The binder covered a surface of a putative pre-16S rRNA nuclease from Alphaproteobacteria that was formed by helices, a neighboring stretch of strand and a few loop residues. It was a mixed surface, with hydrophobic side chains lying among polar and charged ones. The binder itself was a helical miniprotein of 79 residues.

Target sequence: MPVTLEDIAKLKSLNKALLALDLGGKRIGVAASDRTWMIASTLEVIQHEKFTLSAKRVKDLYDEKKSCAIVVGLPLNMDGTKGPRAQSAADFVRNFEELYPDIPIVLWDERLSTVAVETILVEADLSRKRRKEVIDKVAANYILQGFLDRMENVCRSTKPL

Starting binder sequence: QLYARFLARLESEEDQENFIIMAIMAYLRSKENIRAVMEKLYRYYQAAKEDARLRGLSPEERRRYEWRYIIEKLRRERQ

Predicted complex (target, then binder):
Amino acid sequence: MPVTLEDIAKLKSLNKALLALDLGGKRIGVAASDRTWMIASTLEVIQHEKFTLSAKRVKDLYDEKKSCAIVVGLPLNMDGTKGPRAQSAADFVRNFEELYPDIPIVLWDERLSTVAVETILVEADLSRKRRKEVIDKVAANYILQGFLDRMENVCRSTKPL
Amino acid sequence: QLYARFLARLESEEDQENFIIMAIMAYLRSKENIRAVMEKLYRYYQAAKEDARLRGLSPEERRRYEWRYIIEKLRRERQ
């Protein structure tokens, strides 16, 4: 079962990275933070064909970056209901938790970031093709960066371990 | 067009992507006009580069320092 933001905040004193996933049907975007939870960087895009292969690659990246938890973007419809992508993400998380029960997973609501992304890219006057390319490349990154920014507030209210 | 000018002045594709991410975060926090947000971030980016140069940081050190500088500026504005 996914953990709360407060549970993640308690992990900050471990001085370890966070990993984030943008779960798509055919691709999984992966981003990682630094150990101080200041900045996120795009790490890899996994070609998602079989759960066990993708999960192992996520686990390998998690270990390589010395991570302490995984942030999973939850692509809700703007009205807060689950669409097919949100259900697929929930299925992935459930299966991942069964395979790696010691890895904390937190869900992150992406809806506010979607509006901002669209606004910024339209203002930038990028072609539709270029906007899609940028979004696809940075989705996991902006999910994680938004989470890190929220965690800064949460950690002010929570003592480190 | 304005955005294209900002992007063209950034040194790498990674910096362009980071700029977009910072703009998203700044916009969500402030609700400022998007063009004002992007112009502010470009000024922060230039200030970060100058500060890194004055500190004598290596090229490898500068990139990480510059984006951390910008994040710290944005977090202080949240107050």

All structures were computed, and each replacement's effect was inferred from the modelled interface, with nothing measured. Every replacement was made in the binder, on the running best, which at first was the starting design.

The first candidate had alanine in place of Glu13, glycine in place of Leu28 and methionine in place of Arg29. Its predicted affinity was essentially unaltered. Salt bridges to the target's Lys137 and Asp149 disappeared, and Gly28 only grazed the target's Ala116, where leucine had packed against both that residue and Leu112. New contacts elsewhere may have compensated. The starting design stayed the running best.

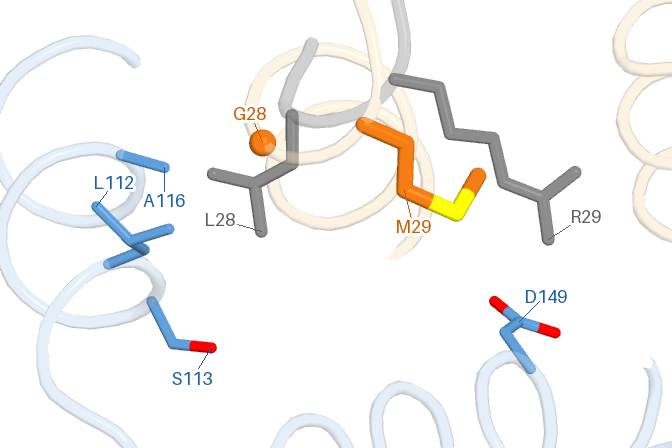
Glycine in place of Leu28 and methionine in place of Arg29 near the target's Leu112, Ala116 and Asp149, with old side chains gray, new ones orange and target residues blue. Throughout, dashed lines are the polar contacts of just the one model drawn; a bond that most other predictions lack is treated as absent in the text.

The next variant, with isoleucine in place of Tyr3, valine in place of Ile21 and tyrosine in place of Trp67, was predicted to gain strength and became the running best. The shorter Val21 still packed against the target's Val138, Asn141 and Tyr142 but no longer reached Gln145. Tyr67 kept tryptophan's contact with the target's Ile39 and added a hydrogen bond to Gln145, a plausible benefit of an aromatic ring with a polar tip. Position 3 had no steady contact either way.

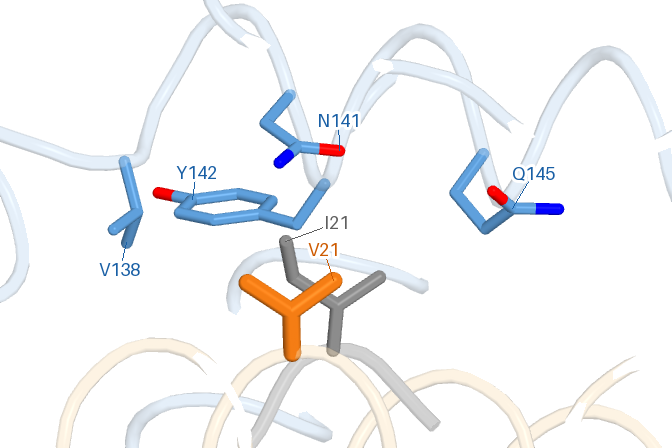
Valine in place of Ile21, with the target's Val138, Asn141, Tyr142 and Gln145.

Serine in place of Gln1, alanine in place of Leu41, tyrosine in place of Ile71 and alanine in place of Lys73 together put predicted binding above the running best, and all were kept. Ser1 hydrogen-bonded to the backbone of the target's Glu123, while position 71 moved from the target's Met38 and Gln145 to Ile39. Neither alanine made steady contact. The whole binder shifted, bringing its Ile24 against the target's Leu121, so the gain may have belonged to the new pose as a whole.

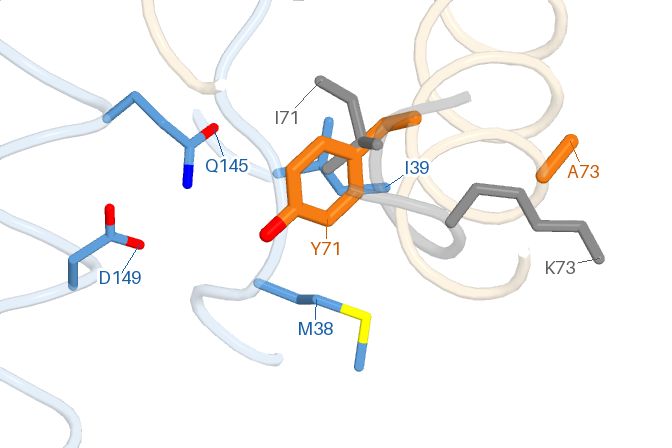
Tyrosine in place of Ile71 and alanine in place of Lys73, with the target's Met38, Ile39 and Gln145.

Once leucine stood in place of Glu17, valine in place of Ile34 and methionine in place of Arg68, the modelled interaction was severely undermined. No reliable pose emerged, and the candidate was dropped. Glu17 had formed salt bridges with the target's Arg130 and Lys137, and Arg68 with its Asp34. Uncharged side chains could supply neither pairing, a likelier explanation than the trimming of Ile34, which had rested on the target's Ile120.

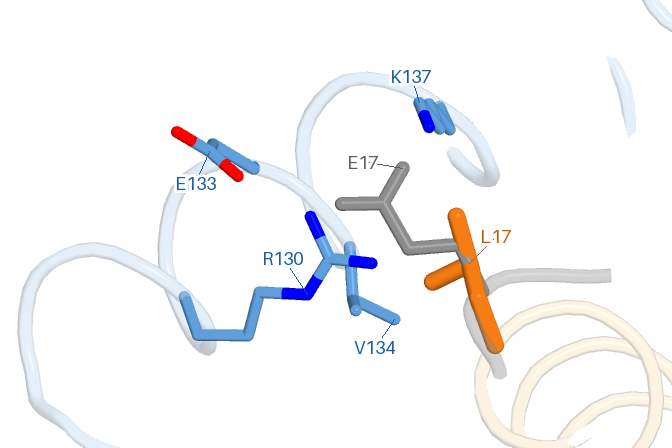
Leucine in place of Glu17, with the target's Arg130, Glu133, Val134 and Lys137.

With arginine in place of Glu13, glutamine in place of Arg29, tyrosine in place of Ile34 and alanine in place of Glu60, predicted binding suffered, and the running best stood. Arg13 paired with the target's Glu133 but brought positive charge close to its Arg130. Positions 29 and 60 lost salt bridges to the target's Asp149 and Lys65, respectively. Tyr34 gained a hydrogen bond to the target's Glu123, apparently too little to offset the rest.

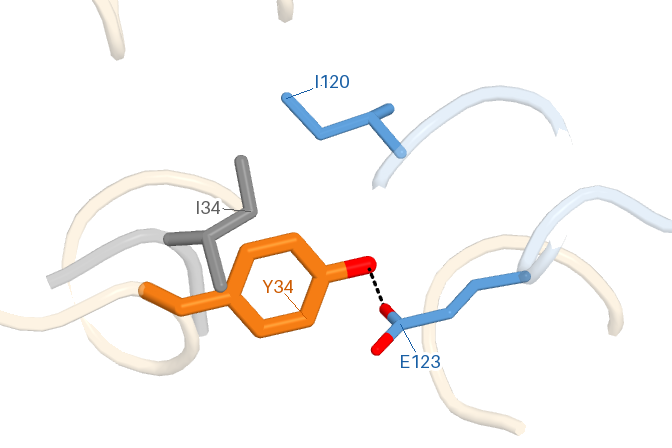
Tyrosine in place of Ile34, with the target's Ile120 and Glu123.

Another candidate carried tyrosine in place of Ile3, leucine in place of Ile20, isoleucine in place of Val21 and lysine in place of Arg43. Its predicted affinity was compromised, and it was set aside. Position 20 traded the target's Val134 for Leu126, and the binder's Gln16 lost its hydrogen bond to the target's Arg130. Tyr3 gained one to the target's Glu123, Ile21 kept valine's partners, and position 43 stayed clear of the interface. The contacts singled out no cause.

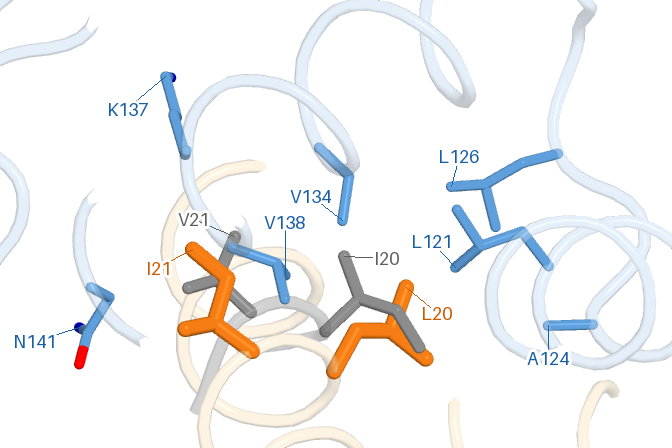
Isoleucine in place of Val21 and leucine in place of Ile20, with target residues including Leu126, Val134, Lys137 and Val138.

The variant with threonine in place of Ser1, arginine in place of Gln16, glutamine in place of Glu17 and lysine in place of Arg64 lost a great deal of predicted strength. It had no dependable pose and was discarded. Gln16 and Glu17 had both engaged the target's Arg130. Adding a positive charge at one position and removing a negative charge at the other probably made that basic patch inhospitable, although the other replacements could have contributed.

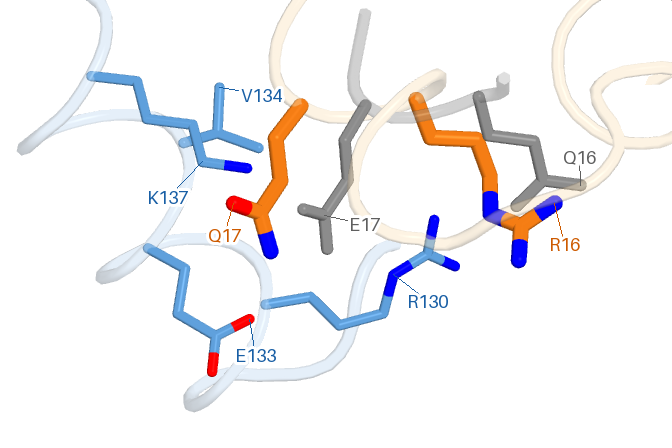
Glutamine in place of Glu17 and arginine in place of Gln16, laid onto the earlier design's pose beside the target's Arg130, Glu133 and Lys137.

Glutamate in place of Arg64, made alone, ranked above the running best in predicted binding and succeeded it. Arginine had sat close to the target's Lys65, positive against positive, whereas glutamate formed a salt bridge with it. Glu64 also approached the target's negative Asp34, but turning a repulsion into an attraction seemed to outweigh that cost.

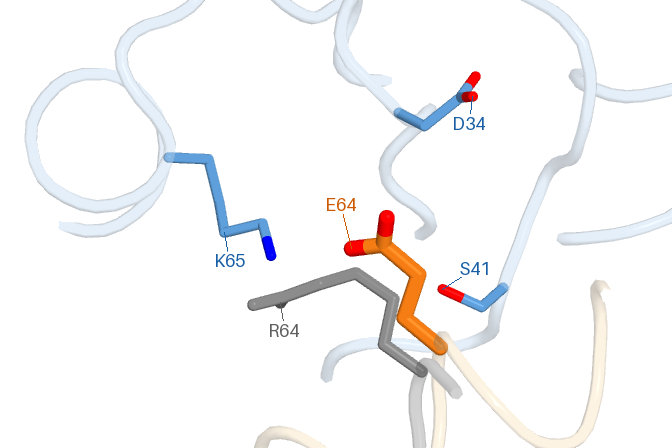
Glutamate in place of Arg64, with the target's Asp34, Ser41 and Lys65.

Once leucine was put in place of Ile34 and valine in place of Ile70, the computed interaction was strengthened, giving a new running best. Leu34 packed on the target's Ile120 as isoleucine had, and position 70 had no steady contact before or after, so neither explained the gain directly. Elsewhere, the binder's Arg63 gained a hydrogen bond to the backbone of the target's Leu43, while Tyr67 lost one to the target's Asn141.

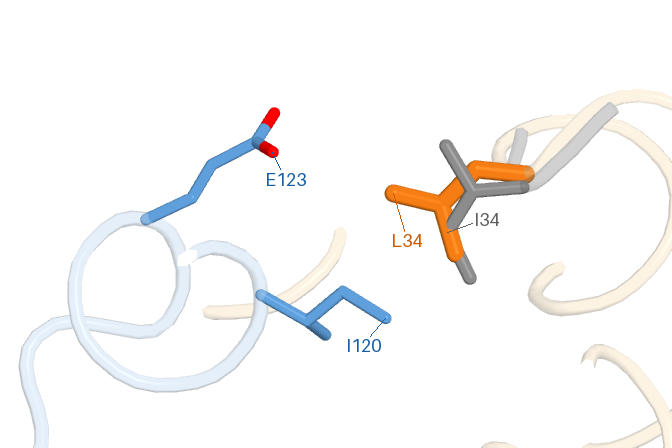
Leucine in place of Ile34, with the target's Ile120 and Glu123.

With proline in place of Asn18, methionine in place of Leu28 and serine in place of Tyr71, predicted binding suffered badly, and none was kept. Position 28 left the target's Leu112 and Tyr142 for Ser113, while Ser71 still touched the target's Ile39. Asn18 had only brushed the target, but proline lacks the backbone hydrogen that holds a helix together. Distortion of the second helix could explain why nearby Gln16 and Ile20 lost contacts.

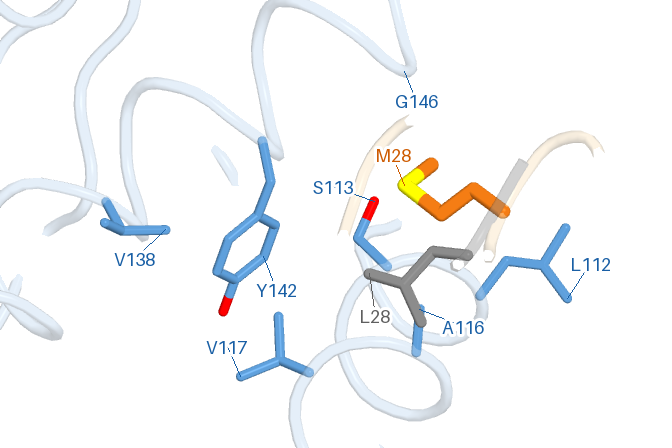
Methionine in place of Leu28, with target residues including Leu112, Ser113 and Tyr142.

Predicted affinity for alanine in place of Leu7 was heavily compromised, and leucine stayed. It had only skimmed the target's Ala124 and Leu126, so losing that contact hardly explained the drop. However, the binder's Gln16 and Ile20 also let go of the target's Arg130 and Val134. Leu7 may have braced the binder's first helix against its second, supporting the interface from behind.

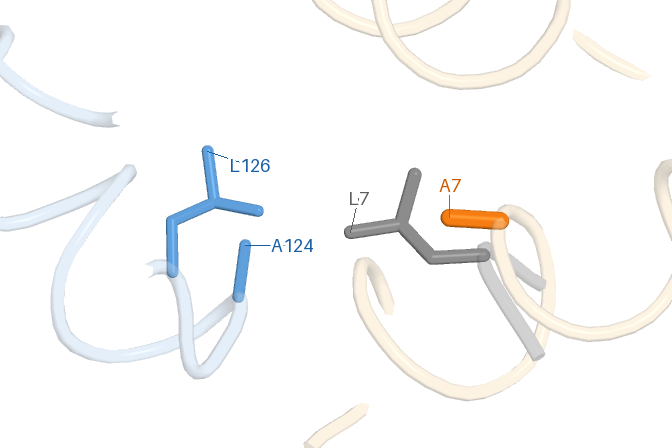
Alanine in place of Leu7, with the target's Ala124 and Leu126.

The candidate with aspartate in place of Glu17 and phenylalanine in place of Met38 roughly kept the predicted strength of the running best and was not adopted. The shorter acid preserved the salt bridges to the target's Arg130 and Lys137 without lying close to its Glu133. Phe38 packed on the target's Ile120, which methionine had scarcely reached, but the binder's Leu28 lost touch with the target's Leu112.

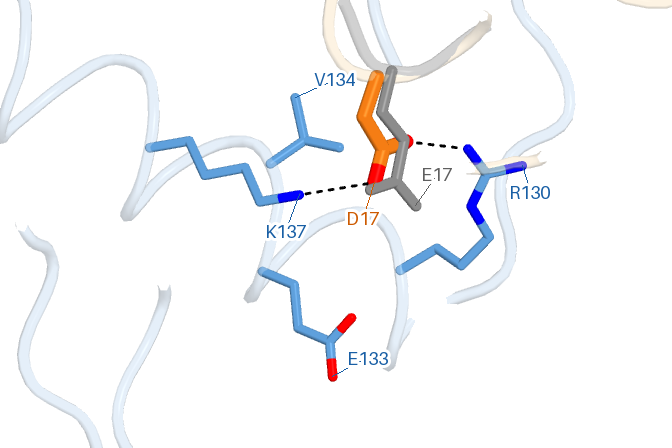
Aspartate in place of Glu17, with the target's Arg130, Glu133 and Lys137.

Phenylalanine in place of Leu7, arginine in place of Glu17, lysine in place of Ile24 and glutamine in place of Tyr67 put predicted binding far below the running best. No trustworthy pose was found, and the set was dropped. Ile24 had nestled among the target's Val117, Ile120, Leu121 and Val138, where burying a charge would be costly. Arg17 would have faced the positive residues that glutamate had paired with. Either could have sufficed, though neither was tested alone.

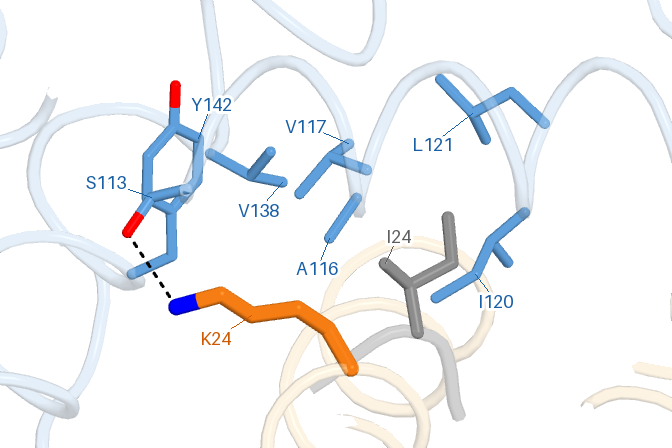
Lysine in place of Ile24, with target residues including Val117, Ile120, Leu121 and Val138.

Once leucine was put in place of Phe6, the predicted interaction was largely preserved, and the running best remained. Neither side chain made steady contact with the target, which fitted the lack of effect.

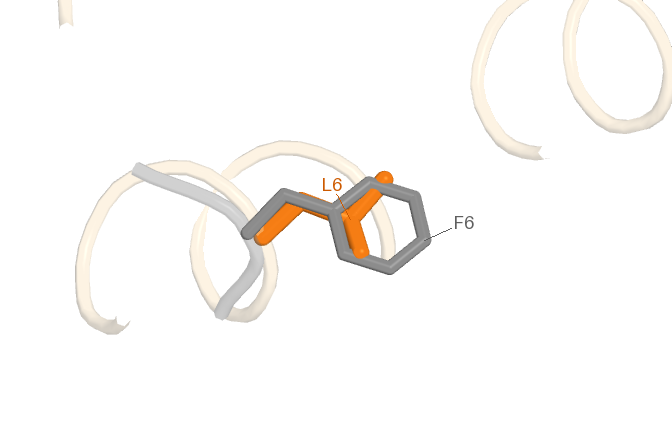
Leucine in place of Phe6, with no target residue close enough to be drawn.

With proline in place of Arg68, predicted binding suffered greatly, so arginine was retained. Proline touched the target's Ile39 but lost the salt bridge to Asp34 and the packing on Met38. The binder's Arg63 also lost its hydrogen bonds to the backbone of the target's Thr42 and Leu43. Both the missing charge and a disturbed fourth helix were plausible causes.

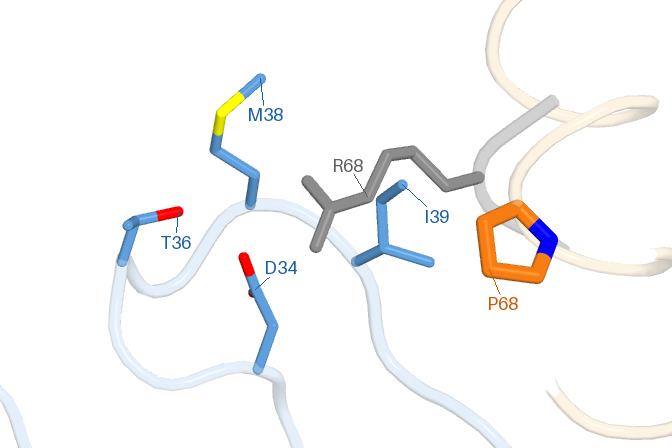
Proline in place of Arg68, with the target's Asp34, Met38 and Ile39.

A further candidate had glutamine in place of Arg29, lysine in place of Tyr67 and serine in place of Tyr71. Its predicted affinity was sharply compromised, and it was not kept. The salt bridge to the target's Asp149 became a hydrogen bond. Lys67 left the target's Ser41 and Thr42 for Ile39, Ala40 and Asn141, while Ser71 scarcely met Ile39. The binder shifted, and its Glu17 parted from the target's Arg130. Removing both rings may have unseated it.

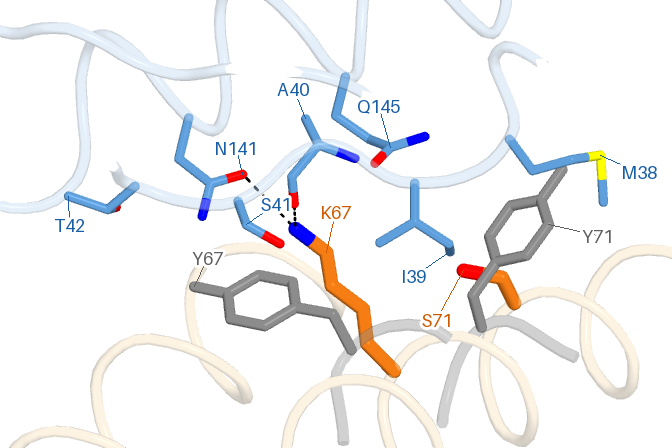
Lysine in place of Tyr67 and serine in place of Tyr71, with target residues including Ile39, Ser41, Thr42 and Asn141.

The variant with aspartate in place of Glu17, leucine in place of Ile20 and serine in place of Glu50 gained predicted strength and became the running best. Asp17 held the target's Arg130 and Lys137, and the binder's Glu13 also paired with Arg130. Leu20 kept the target's Val134 while reaching Leu121 and Leu126, and position 50 had no steady contact. Asp17 and Leu20 had each appeared earlier in candidates that brought no gain, so any benefit probably depended on the accompanying residues.

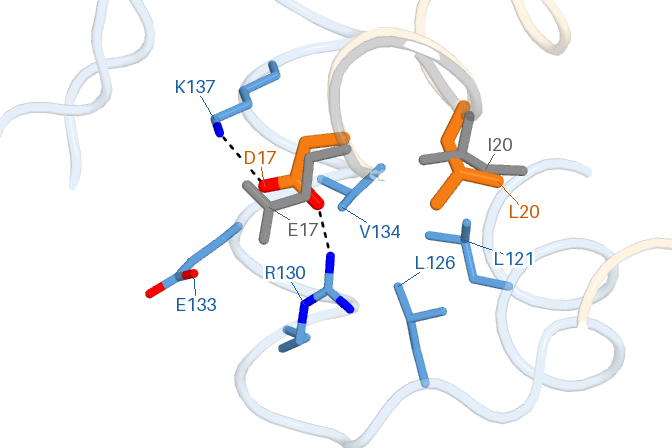
Aspartate in place of Glu17 and leucine in place of Ile20, with target residues including Leu121, Leu126, Arg130, Val134 and Lys137.

That candidate was the best overall, with a confidently modelled interface and far better predicted binding than the starting design.

Final binder sequence: SLIARFLARLESEEDQDNFLVMAIMAYLRSKENLRAVMEKAYRYYQAAKSDARLRGLSPEERREYEYRYVYEALRRERQ

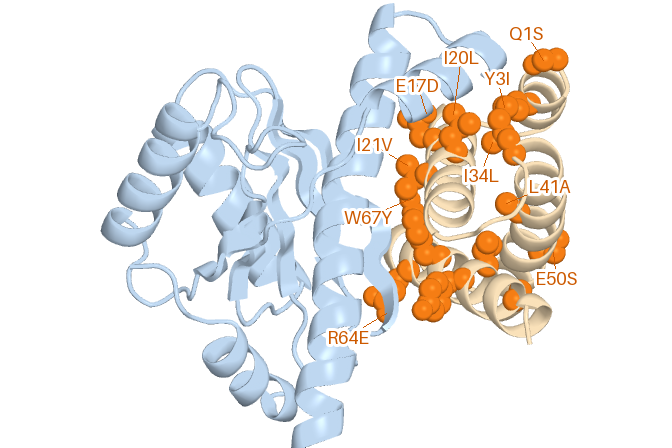
The final complex, with the target pale blue, the binder pale orange and side chains that differ from the start as orange spheres.

Taken together, the predictions favored a hydrophobic center with matched charges around it. The binder's Leu20, Ile24 and Leu34 covered the target's nonpolar patch around Ile120, Leu121 and Val134, with Val21 and Met25 alongside near its Asn141. The target's Arg130 and Lys137 were best met by an acid at binder position 17, supported by Glu13 and Gln16. Along the binder's fourth helix, the predictions favored Arg68 opposite the target's Asp34, glutamate over arginine at position 64, and tyrosines at 67 and 71 against the target's strand. The binder's Arg29 paired with the target's Asp149, though one candidate did without that charge at no net cost.

The clearest things to avoid, each tested alone, were shrinking Leu7 to alanine and putting proline at position 68. Candidates that removed the acid at 17, put a charge at 24, placed proline at 18 or put serine at 71 were also predicted to bind far worse, though always with other replacements sharing the blame.